User: My target is the 4-hydroxybenzoyl-CoA thioesterase domain protein from Enhygromyxa salina: MGSELFELTRTVAPADIDQLGHVGNLEYLGWLLEAAEAHSAAVGLTWARYQELGGVFVVRRHEFDYLAAALEGDRLRVRTWISSTARASSTRKYEIHRDATCVLRGVTTWAFIRLDTGRPCRIPEPVLSAFGIETPSHTPT

The starting design is a 63-residue minibinder: MIDIKVEKLSEDALRVIIEFSDLTNFPPEVIKRAKDQYGDEYEFTLEYEQLGGLKSYRVTIRR

Folding the sequences together gives this model.
Amino acid sequence: MGSELFELTRTVAPADIDQLGHVGNLEYLGWLLEAAEAHSAAVGLTWARYQELGGVFVVRRHEFDYLAAALEGDRLRVRTWISSTARASSTRKYEIHRDATCVLRGVTTWAFIRLDTGRPCRIPEPVLSAFGIETPSHTPT
Amino acid sequence: MIDIKVEKLSEDALRVIIEFSDLTNFPPEVIKRAKDQYGDEYEFTLEYEQLGGLKSYRVTIRR
Repeated sequence: MGSELFELTRTVAPADIDQLGHVGNLEYLGWLLEAAEAHSAAVGLTWARYQELGGVFVVRRHEFDYLAAALEGDRLRVRTWISSTARASSTRKYEIHRDATCVLRGVTTWAFIRLDTGRPCRIPEPVLSAFGIETPSHTPT
Repeated sequence: MIDIKVEKLSEDALRVIIEFSDLTNFPPEVIKRAKDQYGDEYEFTLEYEQLGGLKSYRVTIRR
């Protein structure tokens, strides 16, 4: 199951622009990770909280489609959500829009890793609950 | 290990796929393999980054 959509806006700054006057194709990746972290923080899952829970999400895969150029001054909506979860992994999706145009579409896959062992472990229920992700099967009690 | 793949979707659109099969150190051979496969058409940078509870790499690819 997945989370609700999280969105933030960015205005393309002169420093984001390459020699052709466009946002460089992969400067977007930093923005996507910042949006993912902002989403986690917005639901109470800061680094301190992950440390208390004893785990961290570690990337397994990035897949990004760079579909259109963005220009200095463009107002971009960076949209992200968790699209699915498994026992020890999650998939997060992204879109970046300039008005009605989708300029980037992406997917990241994450493993949840124990801080003390460096090995995959089950995503804790507090993490799933914070994102509003319904867990299958048993009624709690 | 990190593996980078670039696919042209059209003249002006790209798909970039990065897989992290072992999340140890970023090995220099990943950049070498990407350069061997894609030549100088793309310049790659990869830097380890942690943002809150996310451990990943900041990636840039330039034409």

How does it sit?

Model: All structures and binding outcomes here are computed predictions, not measurements. Binder strand 2 pairs its backbone with the target strand spanning R60 to Y66. Binder G53 and K55 add backbone hydrogen bonds around target F57, while binder L51 and L54 lie against the target helix carrying L33 and E37.

User: Which way does affinity move with the binder mutations F20→M + K55→A + R63→Y?

Model: Predicted affinity stays about level, so the start is retained. M20 loses the ring's contact with target H62, and A55 no longer reaches target V56, but both keep their backbone hydrogen bonds, which may explain the tolerance. Binder position 63 makes no steady contact either way.

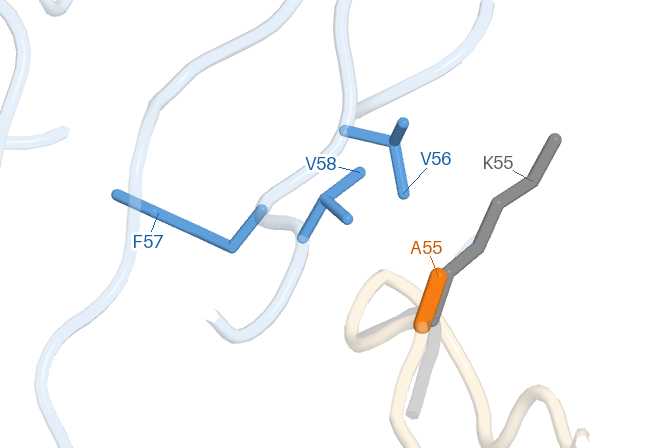
K55→A beside target V56, F57 and V58, with the old side chain gray, the new one orange and target residues blue. These views use one predicted model apiece and draw its polar contacts as dashes; only those that persist from model to model count as bonds in the text.

User: How does L51→Y + G52→S compare with the start?

Model: It is predicted to fall short. L51 rests on target L33, E34 and E37, and loop residue G52 grazes target W47. Losing glycine may strain the loop, but the variant cannot be placed reliably.

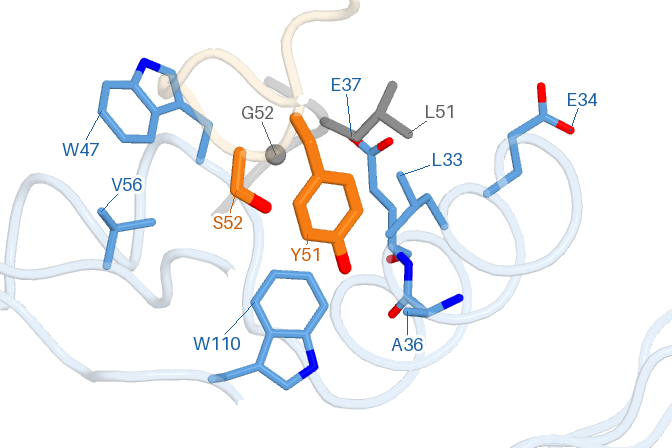
L51→Y + G52→S near target L33, E34, E37 and W47.

User: Does A13→E + G52→A + I61→Y strengthen binding?

Model: No, predicted binding gets far weaker. The original residues meet target L67, graze target E37 and W47, and brush target N25, respectively. Every replacement is larger, so crowding is possible, though the new pose is uncertain.

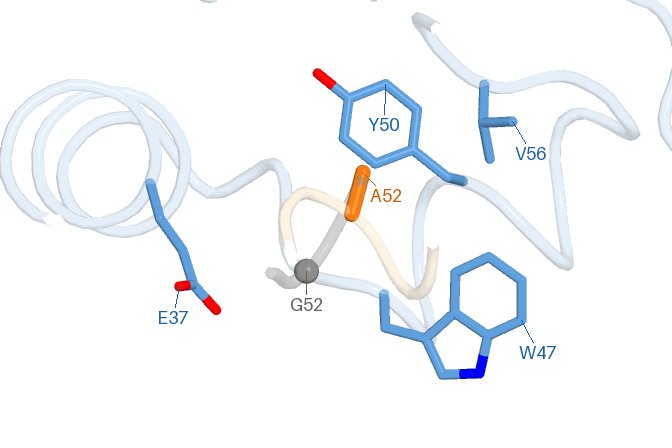
G52→A near target E37, W47, Y50 and V56.

User: Where does affinity go with E19→D + Q50→W + I61→T?

Model: Downward, in the prediction, with no dependable pose. E19 on strand 2 forms a salt bridge with target R61, which the shorter aspartate might struggle to reach. Binder Q50 and I61 have only glancing contacts, but their mutations could also contribute.

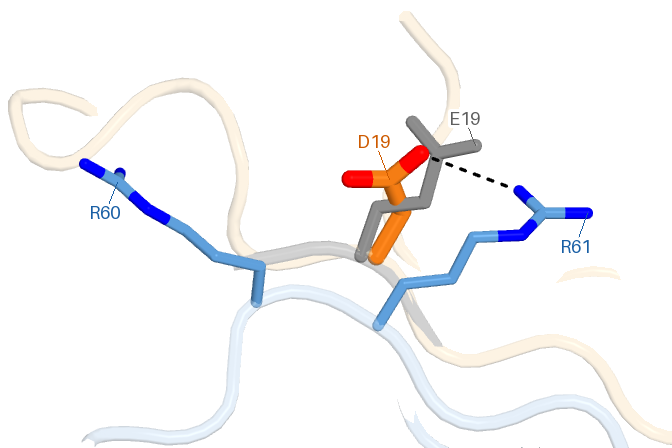
E19→D beside target R60 and R61.

User: How does I18→S + G52→M measure up?

Model: It is predicted to fall far short of the start. I18 lies against target H62 and bonds to its backbone. Serine offers less nonpolar surface, and methionine may restrict the glycine loop, but no clear pose separates these explanations.

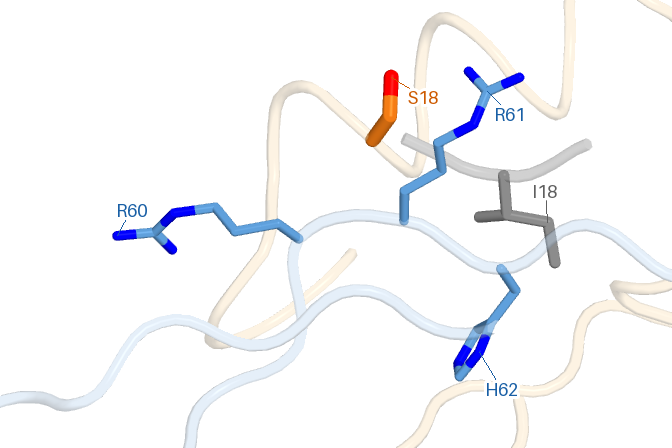
I18→S near target R60, R61 and H62, with the variant laid onto the earlier design's pose.

User: Does L23→Y + S56→F + I61→Y tighten binding?

Model: No, modelled binding weakens, and the placement becomes doubtful. L23 touches target V58 and R60, while S56 nestles among target L33, V59 and W110 and hydrogen-bonds to target H62. Phenylalanine lacks serine's hydroxyl and may be too bulky there, though either tyrosine could also matter.

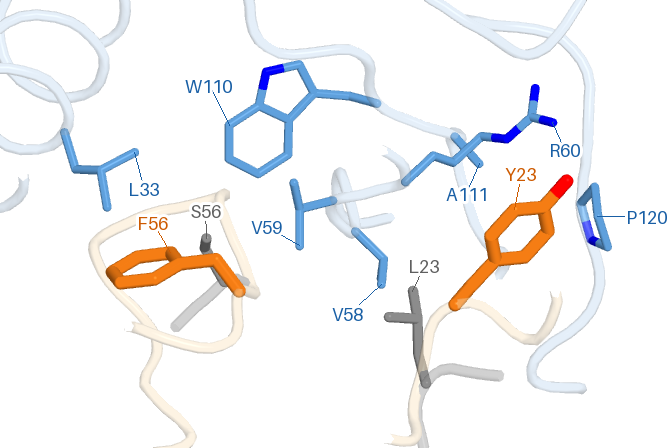
S56→F + L23→Y among target L33, V58, V59, R60 and W110.

User: Which direction does L9→N + L14→V + K55→V take affinity?

Model: Downward, as computed. L9 contacts target D65, L14 pairs with the backbone of target Y66, and K55 lies across target V56 and V58. Valine generally suits strands, and without a trustworthy pose the contacts leave this loss unexplained.

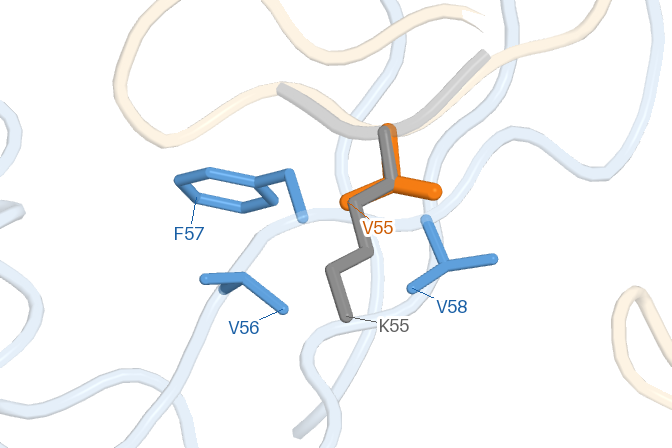
K55→V beside target V56, F57 and V58.

User: How does A13→V + F20→Y + L51→M compare?

Model: Its predicted affinity is far below the start's. The mutations alter residues touching target L67, target V59, R60 and H62, and the target helix, respectively. Tyrosine's extra hydroxyl may fit poorly, but the pose is unresolved and no mutation is isolated.

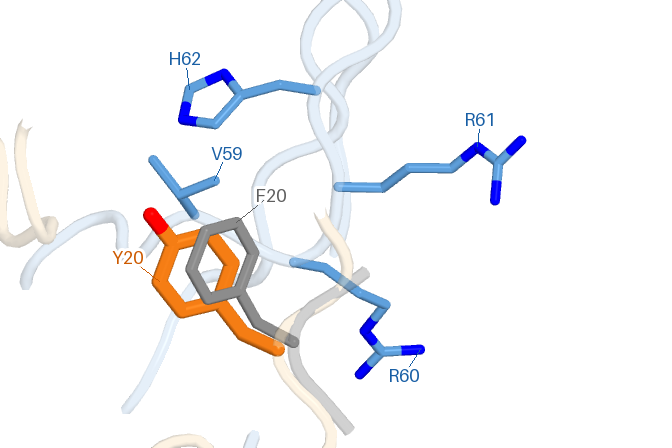
F20→Y beside target V59, R60, R61 and H62.

User: Is binding stronger with I18→Q + K55→F?

Model: No, it is expected to be much weaker, with no settled pose. Glutamine puts a polar group where I18 meets target H62. A rigid ring may also lie across target V56 and V58 less easily than lysine's flexible chain.

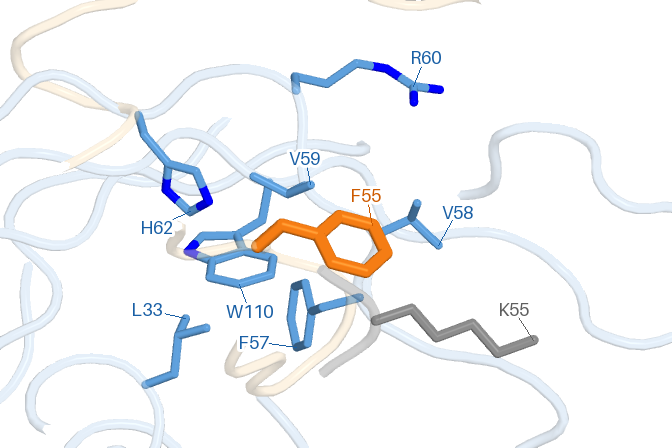
K55→F near target F57, V58, V59 and W110, with the variant laid onto the earlier design's pose.

User: Which way does D12→N + K55→R move affinity?

Model: Upward, in the prediction, making this the best design so far, and both mutations carry forward. R55 keeps lysine's contacts with target V56 and V58 and its backbone bonds to target F57 and V59. N12 removes a negative charge from a loop that still only brushes target Y66 and L67. These unchanged contacts do not explain the gain.

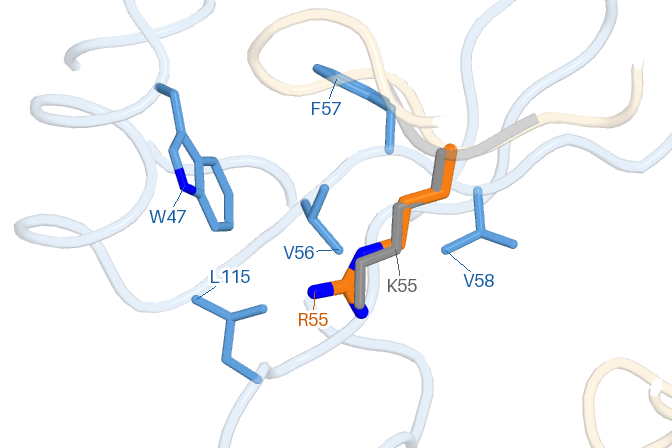
K55→R near target W47, V56, V58 and L115.

User: How does F20→L + L51→G compare with that design?

Model: It is predicted to fall far short. Leucine replaces the ring against target V59, R60 and H62, and glycine removes the side chain covering target L33, E34 and E37. Lost packing is a plausible cause, although the new arrangement is uncertain.

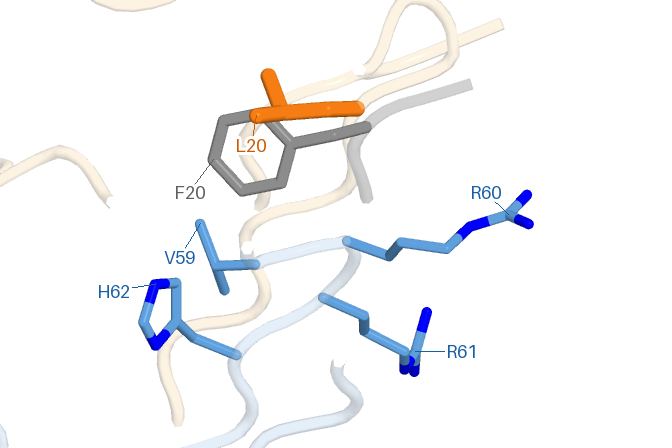
F20→L beside target V59, R60, R61 and H62.

User: Does A13→S + L51→Y strengthen binding?

Model: No, computed binding gets weaker. S13 still touches target L67, and Y51 keeps leucine's partners, target L33, E34 and E37. However, binder V59 loses contact with target L29, perhaps because the larger ring nudges the binder along the helix. The serine could contribute too.

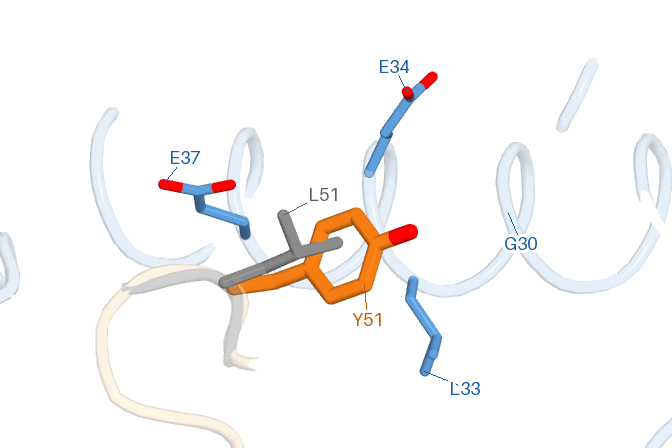
L51→Y beside target G30, L33, E34 and E37.

User: Where does affinity go with I17→H + L51→Y + V59→S?

Model: Sharply downward, as modelled, with no reliable placement. Besides the tyrosine at the target helix, more polar residues replace I17 against target E63 and binder V59 against target L29. Both originals favor strands, so the binder's sheet may suffer along with its packing.

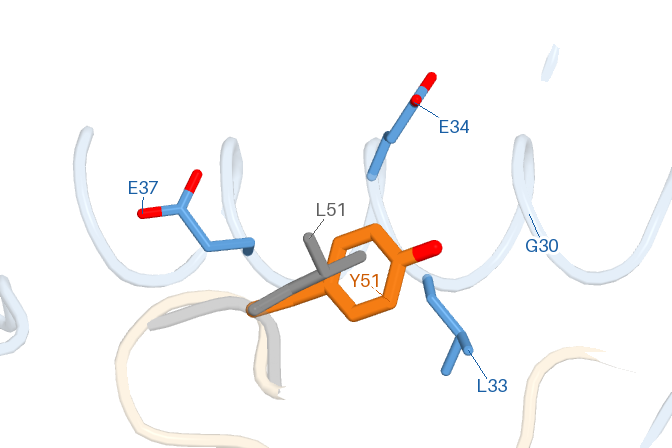
L51→Y near target G30, L33, E34 and E37.

User: How does A13→V + E49→P + T60→N fare against the best design so far?

Model: Far worse, by prediction. A13 contacts target L67, while E49 and T60 merely skim target L33 and L26, respectively. The pose is unclear, but proline lacks a backbone hydrogen-bond donor and could disrupt binder strand 4.

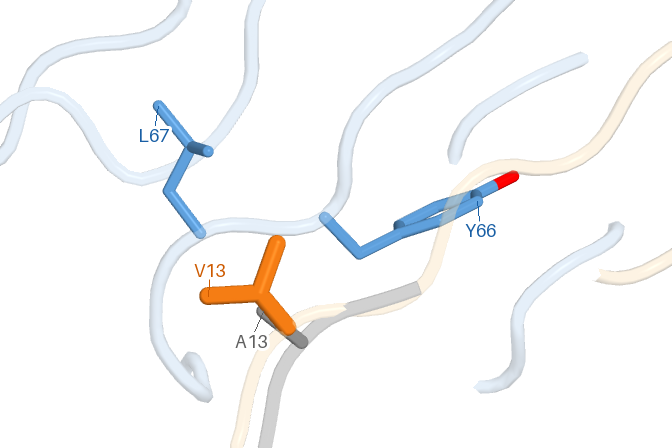
A13→V beside target Y66 and L67.

User: Does L23→D + Q50→E + G53→E improve binding?

Model: No, predicted binding is far weaker, and no convincing pose emerges. Acids replace L23 against target V58 and Q50 against target W47, where burying charge is probably costly. G53 bonds to the backbone of target F57 and may need glycine's flexibility to do so.

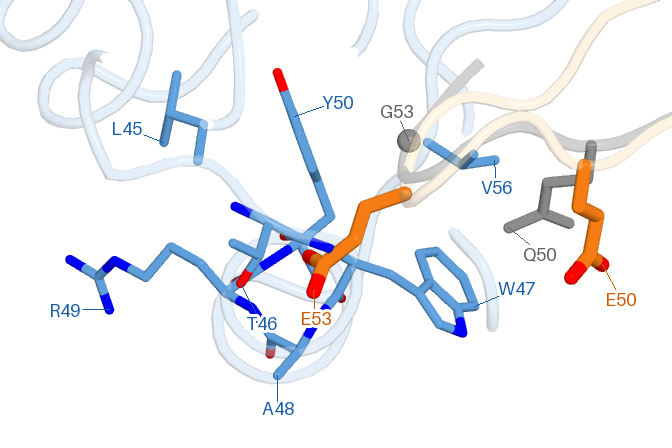
G53→E + Q50→E near target W47, Y50 and V56, with the variant laid onto the earlier design's pose.

User: Which direction does affinity take with K32→L + D40→E + E47→V?

Model: Strongly upward, as predicted, so all three mutations join the best design so far. These positions on strands 3 and 4 make no steady target contact before or after. Elsewhere, binder L23 gains target A111 and binder F26 gains target V58, while binder R15 and I18 lose packing against target E63 and H62, respectively. The mutations may settle the fold and reposition the loop, but the contacts cannot say which one matters.

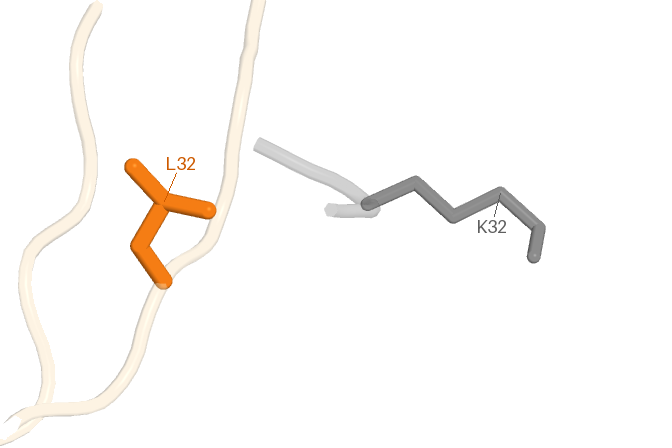
K32→L, with the old binder laid onto the new pose and no target residue close enough to be drawn.

User: How does A13→N + F20→R + L23→M compare with this design?

Model: It is expected to fall short. N13 keeps target L67. R20 retains target V59 and the backbone bond but loses the ring's packing against target R60 and H62, where another positive charge may be unwelcome. M23 trades target A111 and I113 for target V58, and binder T24 leaves target G118, suggesting a less well seated loop.

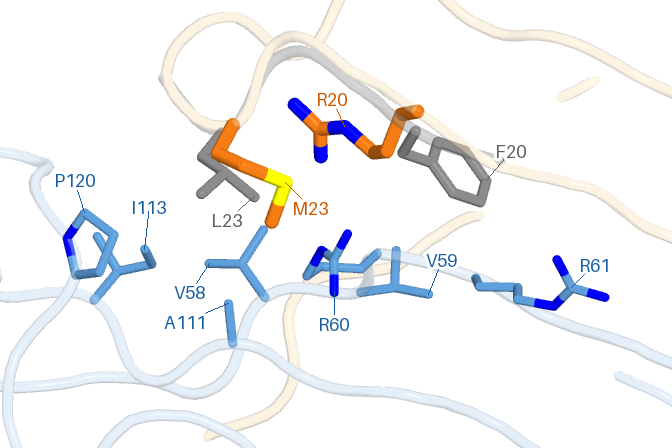
L23→M + F20→R near target V58, V59, R60, A111 and I113.

User: Does F26→H + L54→R strengthen binding?

Model: No, predicted binding stays about the same, and neither mutation is kept. H26 loosens the contact with target V58. R54 keeps leucine's packing against target A36 and W110 but not target F57, and adds a salt bridge to target E37 and hydrogen bonds to target S40 and the A36 backbone. Binder L23 also gains target P120. These gains may be offset because R54 approaches the positive target R92, and binder S56 loses target L33 and its bond to target H62.

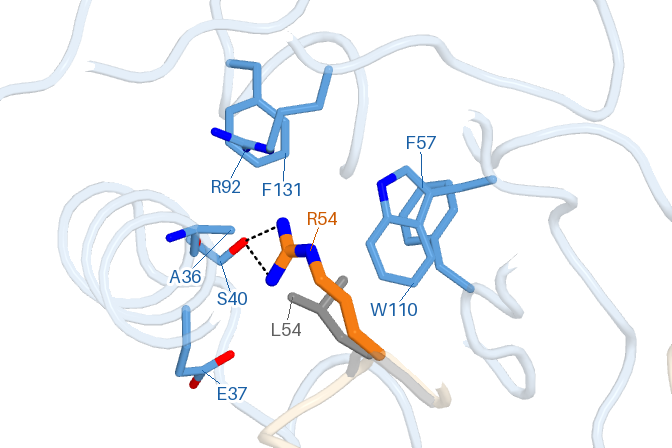
L54→R among target A36, E37, S40, R92 and W110.

User: Which design is best overall?

Model: The one carrying D12→N + K32→L + D40→E + E47→V + K55→R is predicted to bind far better than the start, with a confidently modelled interface: MIDIKVEKLSENALRVIIEFSDLTNFPPEVILRAKDQYGEEYEFTLVYEQLGGLRSYRVTIRR

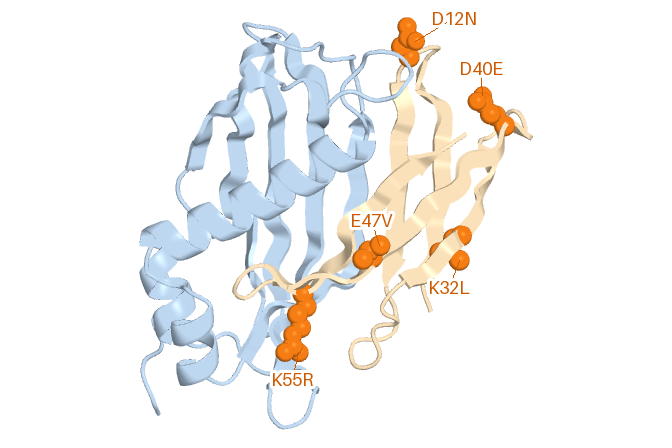
The whole final complex, with the target pale blue, the binder pale orange and side chains that differ from the start as orange spheres.

User: What does this target want from a binder?

Model: The predictions favor backbone pairing along target F57 to Y66, supported by salt bridges from binder R15 to target E63 and D65 and from binder E19 to target R61. They favor nonpolar packing from binder F20 over target V59, binder L23 against target A111 and I113, and binder L51 and L54 on the target helix. They also favor a small, hydrogen-bonding residue at binder 56 and flexible glycines at binder 52 and 53.

There is some latitude: variants with binder M20, A55 or R54 hold level in predicted affinity, and one with R55 improves. Positions away from the interface deserve attention too, since the largest predicted gain comes from there.

Because every variant combines mutations, the cautions are tentative. The predictions lean against replacing binder L51 or the loop glycines, enlarging binder A13 or S56, making binder I17 or I18 polar, putting proline in a strand, and placing acids against the target's nonpolar surface.